Side-chain changes in a minibinder against a Bacillota thioesterase domain-containing protein

The starting design was a 90-residue helical minibinder that lay against a Bacillota thioesterase domain-containing protein, mainly through its first and third helices. The structures and binding effects described here came from evaluating computer models, and none was measured.

Target sequence: MGKVKTTEEIKKMEEEIRQNIKEIESRQPDHLYQKLKMEFYDWDYEERSVTVRYPVLDWELNHMKSMHGGIIASAIDTTSGITTSHFANHTITPTISININYLSPAMDGDAMLVKAKIDRMGKRLVNLTTNCYSENSGNVIATATVNFMLVGKQ

Starting binder: MEIDFYKLFKKAKKLKDKAIKDLYKYKKKGDKKKQRELVKKYVNKLKEIVKNTSKEFKELLFERFKFFLKPIIDEDLAKIIDKGLEEALK

Binder helix 1 ran from the target's N-terminal segment, past the acidic stretch containing D42, D44 and E46, to the target loop at E135 to S137. Helix 3 faced the target helix bearing T7, K11 and E14, and the strand around target Y41. Each step was made on the baseline, meaning the best design so far. Below, residues belong to the binder unless marked as the target's.

1. Together, F9M and F68T sharply lowered predicted binding. In helix 1, F9 had rested on target I10, while F68 in helix 3 had covered target Y41 and D42. The variant could not be placed reliably on the target. Losing both rings may have removed too much packing, but their separate effects were unknown.

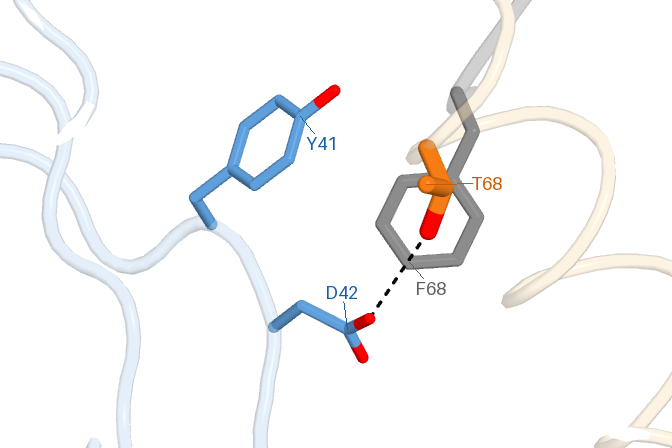
F68T beside target Y41 and D42, with the old side chain gray, the new one orange and target residues blue. In every panel, a dashed line is a polar contact in that particular model; the text follows the consensus of the predictions, so the two can differ.

2. Computationally, the binder carrying Y6R bound very unfavorably compared with the baseline. Y6, early in helix 1, had nestled against target K5, W43, Y45 and E46, hydrogen bonding to target D44 and the Y45 backbone. Arginine left no dependable pose. Despite the nearby acids, this partly aromatic patch probably suited a hydrophobic side chain better than a charged one.

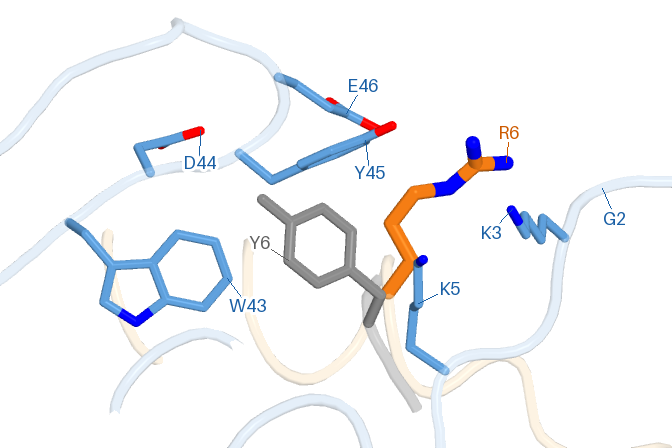
Y6R laid onto the earlier design's pose, among target K5, W43, D44, Y45 and E46.

3. The F68Q and I72H variant was expected to bind much more tightly than the baseline. Q68 kept the packing on target Y41 and added hydrogen bonds to its backbone and to target D42. Further along helix 3, H72 reached target E135 and N136, where isoleucine had made no lasting contact. Polar groups plausibly suited this polar surface, although neither substitution could be credited alone. Both were carried forward.

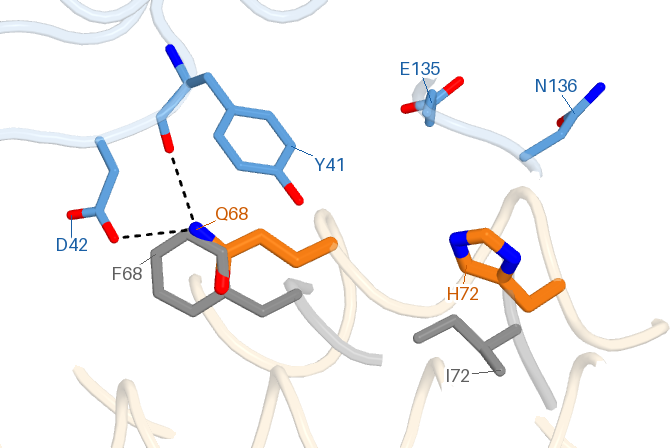
F68Q and I72H with target Y41, D42, E135 and N136.

4. Next to the baseline, the K13R variant was predicted to bind about equally well. K13 in helix 1 had formed a salt bridge with target D42 and a hydrogen bond to the target W43 backbone. Arginine kept both and also paired with target D44, but Q68 lost its bond to target D42 and L60 left target K11. Either positive residue seemed adequate, and lysine stayed.

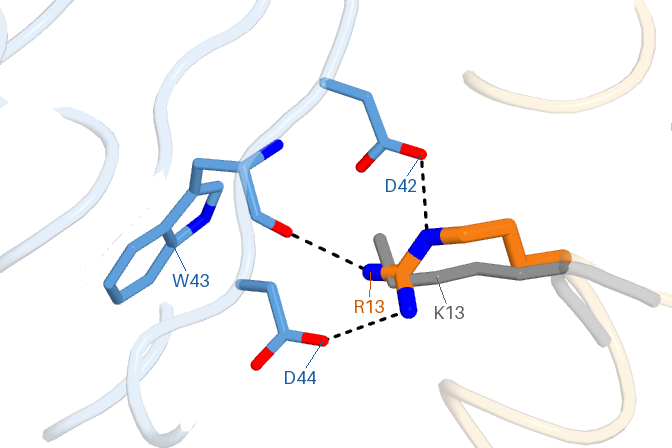
K13R near target D42, W43 and D44.

5. Here R64Q greatly reduced modelled binding. From helix 3, R64 had bridged to both target E14 and D42, despite lying near the like charge of target R18. Glutamine held no stable contact with the target. Pairing with those acids apparently outweighed any repulsion, so arginine remained.

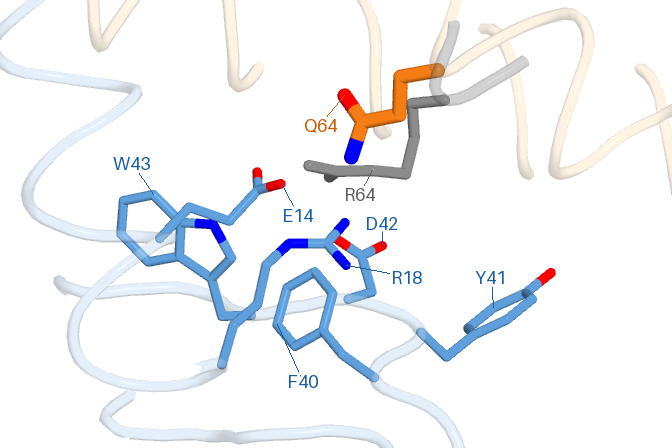
R64Q amid target E14, R18, Y41 and D42.

6. In the models, the binder carrying E2F and F67L compared very poorly with the baseline. In the N-terminal loop, F2 touched target V4 just as glutamate had. In helix 3, F67 had leaned on target Y41, whereas leucine only grazed target F40 and Y41. These modest changes did not explain so large a drop, and both substitutions were discarded.

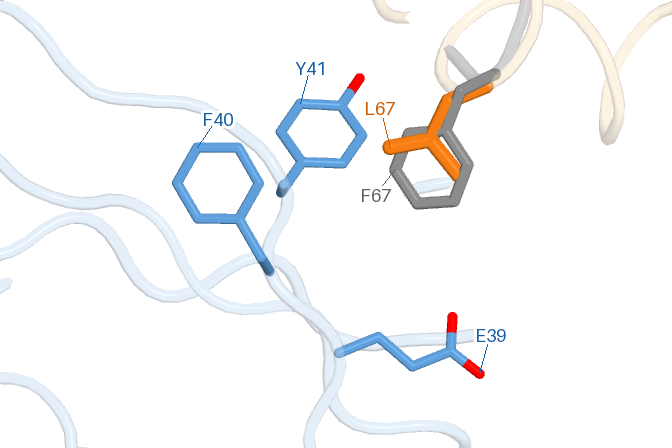
F67L next to target E39, F40 and Y41.

7. The F57V variant was expected to bind less tightly than the baseline. Both side chains touched target T7 from helix 3, but with valine, Y6 lost its hydrogen bond to target D44 and L60 came off target K11, while F9 regained target I10. The larger ring may have helped seat the helices, and it was retained.

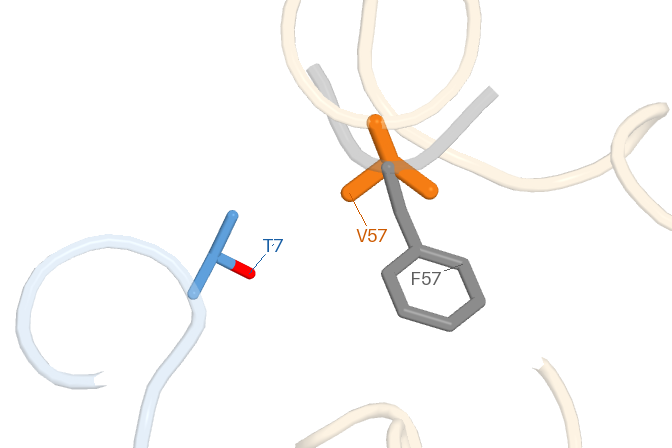
F57V against target T7.

8. Relative to the baseline, the Y24R variant was predicted to bind better. Y24, late in helix 1, had lain against target N136 and S137. Arginine kept that packing and donated hydrogen bonds to the backbone of target E135 and N136. Its flexible, positive side chain suited the loop's carbonyls, although removing the bulky ring may have mattered as much. Y24R joined the baseline.

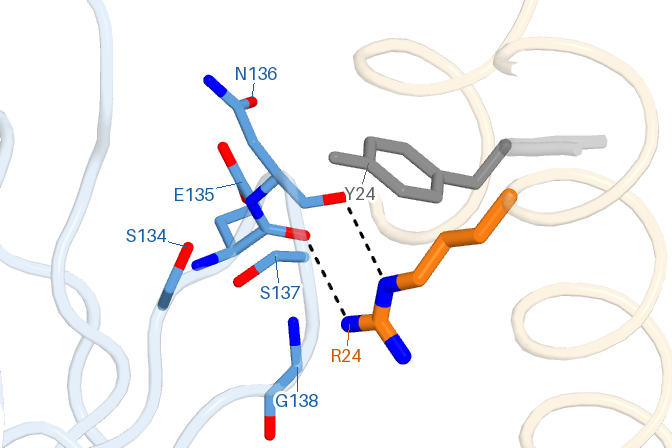
Y24R along the target loop from S134 to G138.

9. Here K13E cut predicted binding severely. The salt bridge to target D42 and the hydrogen bond to the target W43 backbone both vanished, leaving one carboxylate facing another. K16 picked up a bridge to target D42, evidently without compensating. Together with step 4, this suggested that position 13 needed a positive charge.

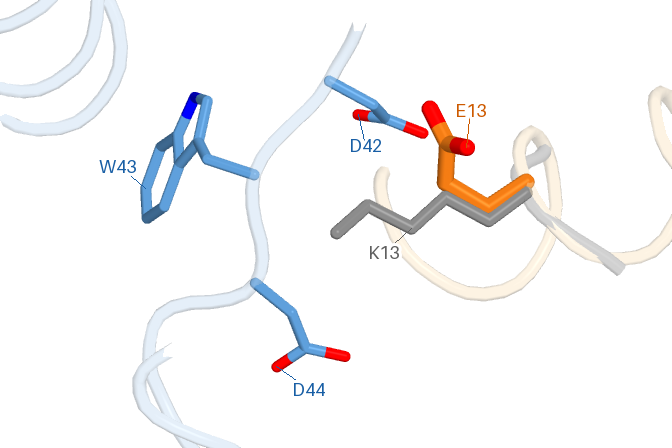
K13E facing target D42, W43 and D44.

10. Computationally, the binder carrying F67L alone bound comparably to the baseline. Leucine gave up the ring's packing on target E39 and Y41, while F5 and Y6 gained contacts near the target's N-terminus. The ring therefore looked dispensable, though it stayed. This pointed to E2F or the combination as the trouble in step 6, with the caveat that the baseline had since changed.

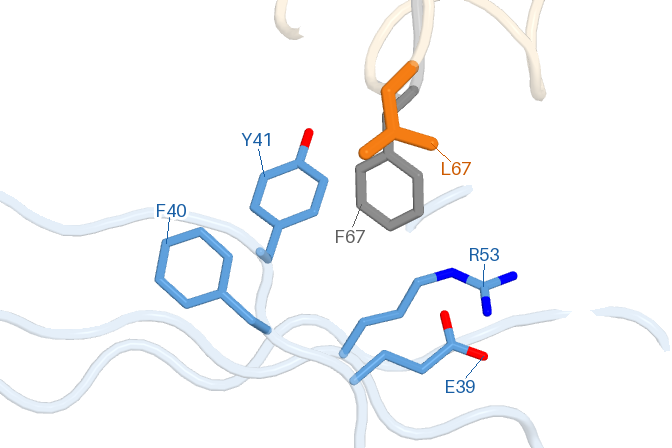
F67L near target E39, F40, Y41 and R53.

11. The R24I variant was expected to bind about as well as the baseline. Isoleucine lost both backbone hydrogen bonds and touched only target S137, while F5 and Y6 made the same gains as in step 10. Arginine's bonds thus seemed optional, and its earlier advantage may have come partly from displacing tyrosine. R24 was kept.

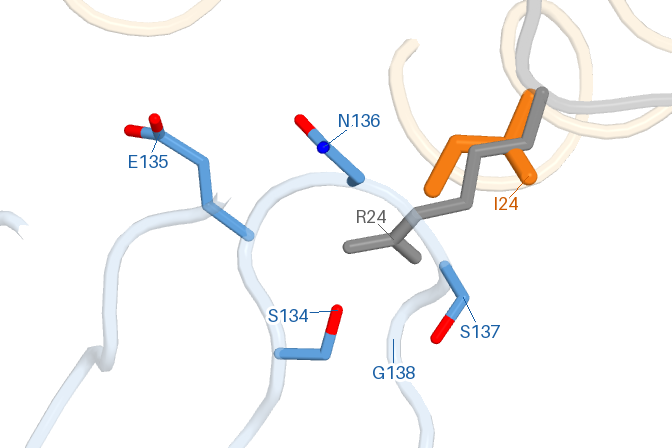
R24I beside the target loop containing E135, N136 and S137.

12. Next to the baseline, the D4E and R24Y variant bound far worse in the models. In the N-terminal loop, E4 lost aspartate's contact with target V4. Y24 packed on target N136 and S137 without arginine's hydrogen bonds, and K13 lost its hold on target D42 and W43. Undoing step 8 probably contributed, but the share due to D4E could not be separated.

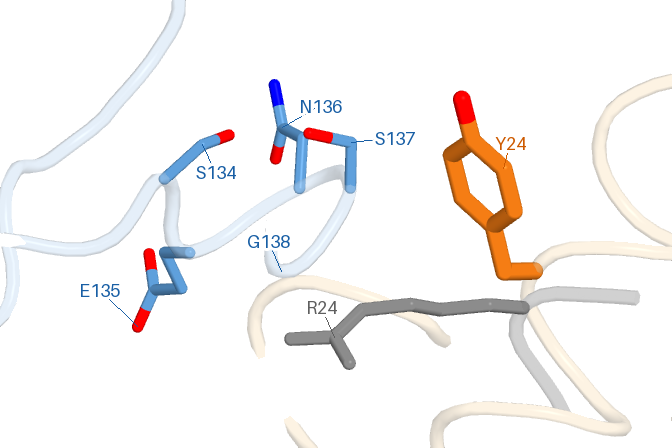
R24Y at the target loop from S134 to G138.

13. Here P71R kept predicted binding roughly steady. Proline in helix 3 had touched target E135. Arginine did too, but also pressed against the positively charged target R53. Added packing and repulsion may have cancelled, and proline stayed.

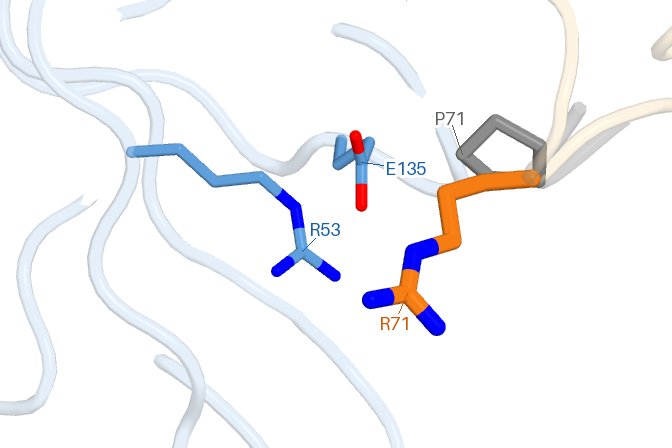
P71R with target R53 and E135.

14. In the models, the binder carrying Y6L bound on a par with the baseline. Tyrosine had hydrogen bonded to target D44 and packed on target D44, Y45 and E46. Leucine settled against target I10 and Y45, and F9 reached target W43. Read alongside step 2, this implied that hydrophobic packing mattered more than the hydroxyl. Y6 remained.

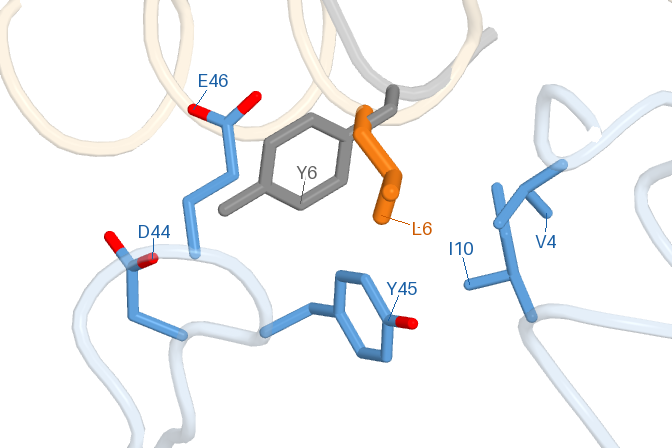
Y6L among target V4, I10, D44, Y45 and E46.

15. The R64E and F67V variant was expected to bind far less tightly than the baseline. R64 had paired with target E14 and D42, and F67 had covered target E39 and Y41, but the variant found no credible pose. Placing a negative charge near those acids was the likelier cause, given steps 5 and 10, although valine was never tested alone.

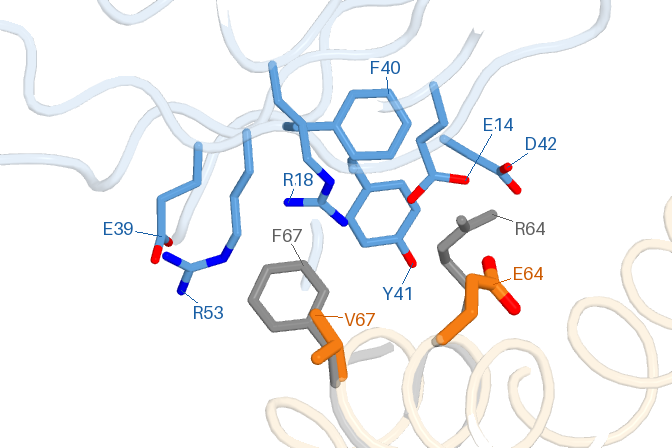
R64E and F67V laid onto the earlier design's pose, near target E14, R18, E39, Y41 and D42.

16. Compared with the baseline, the K10R variant was predicted to bind just about as well. Although K10 in helix 1 had paired with target E46 in the starting design, neither lysine nor arginine made a persistent contact here. The swap preserved the charge and was not adopted.

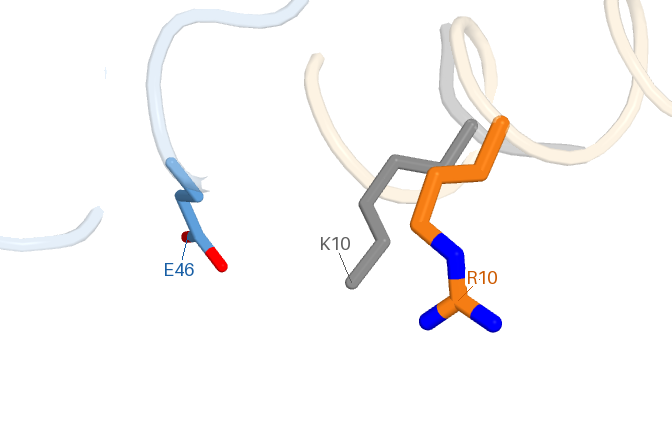
K10R in the vicinity of target E46.

17. Here F5E raised predicted binding. At the start of helix 1, F5 had packed on target T6 and I10. Glutamate packed on target T6 and T7 and hydrogen bonded to both the side chain and backbone of T7, as suits a carboxylate at the beginning of a target helix. E5 and Y6 also formed main-chain hydrogen bonds with target K5. Position 5 had made that bond without benefit in steps 10, 11 and 13, so the bonds to target T7 were the more plausible source of the gain. F5E was kept.

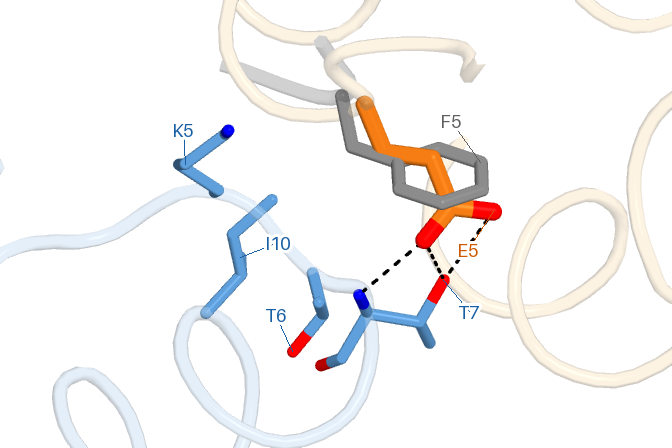
F5E with target K5, T6, T7 and I10.

The best design overall carried F5E, Y24R, F68Q and I72H. It had a confidently modelled interface and was predicted to bind far better than the starting design.

Final binder: MEIDEYKLFKKAKKLKDKAIKDLRKYKKKGDKKKQRELVKKYVNKLKEIVKNTSKEFKELLFERFKFQLKPHIDEDLAKIIDKGLEEALK

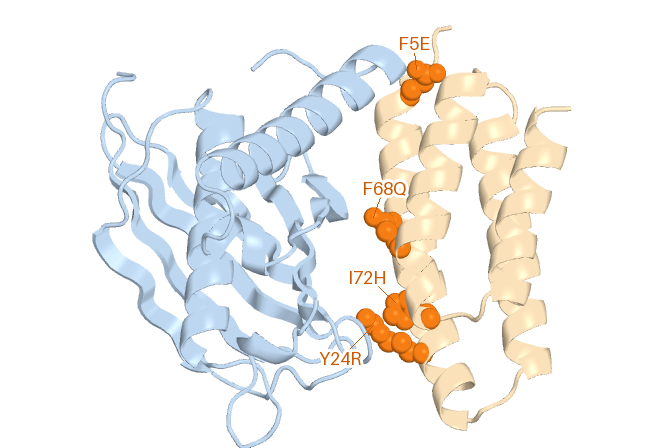
The final complex, with the target pale blue, the binder pale orange and the side chains that differ from the start as orange spheres.

The predictions favored positive charge around target D42, supplied by lysine or arginine at binder position 13 and by arginine at 64, which also reached target E14. They favored a hydrophobic residue at 6, either tyrosine or leucine, near target Y45, and phenylalanine over valine at 57. Polar partners did well elsewhere: glutamate at 5 for target T7, and glutamine at 68 together with histidine at 72 for the target Y41 backbone and E135 loop. At 24, arginine beat tyrosine and isoleucine matched arginine, while 10, 67 and 71 each tolerated the single substitution tried. The clearest things to avoid, according to the models, were an acid at 13, loss of the positive charge at 64 and arginine at 6.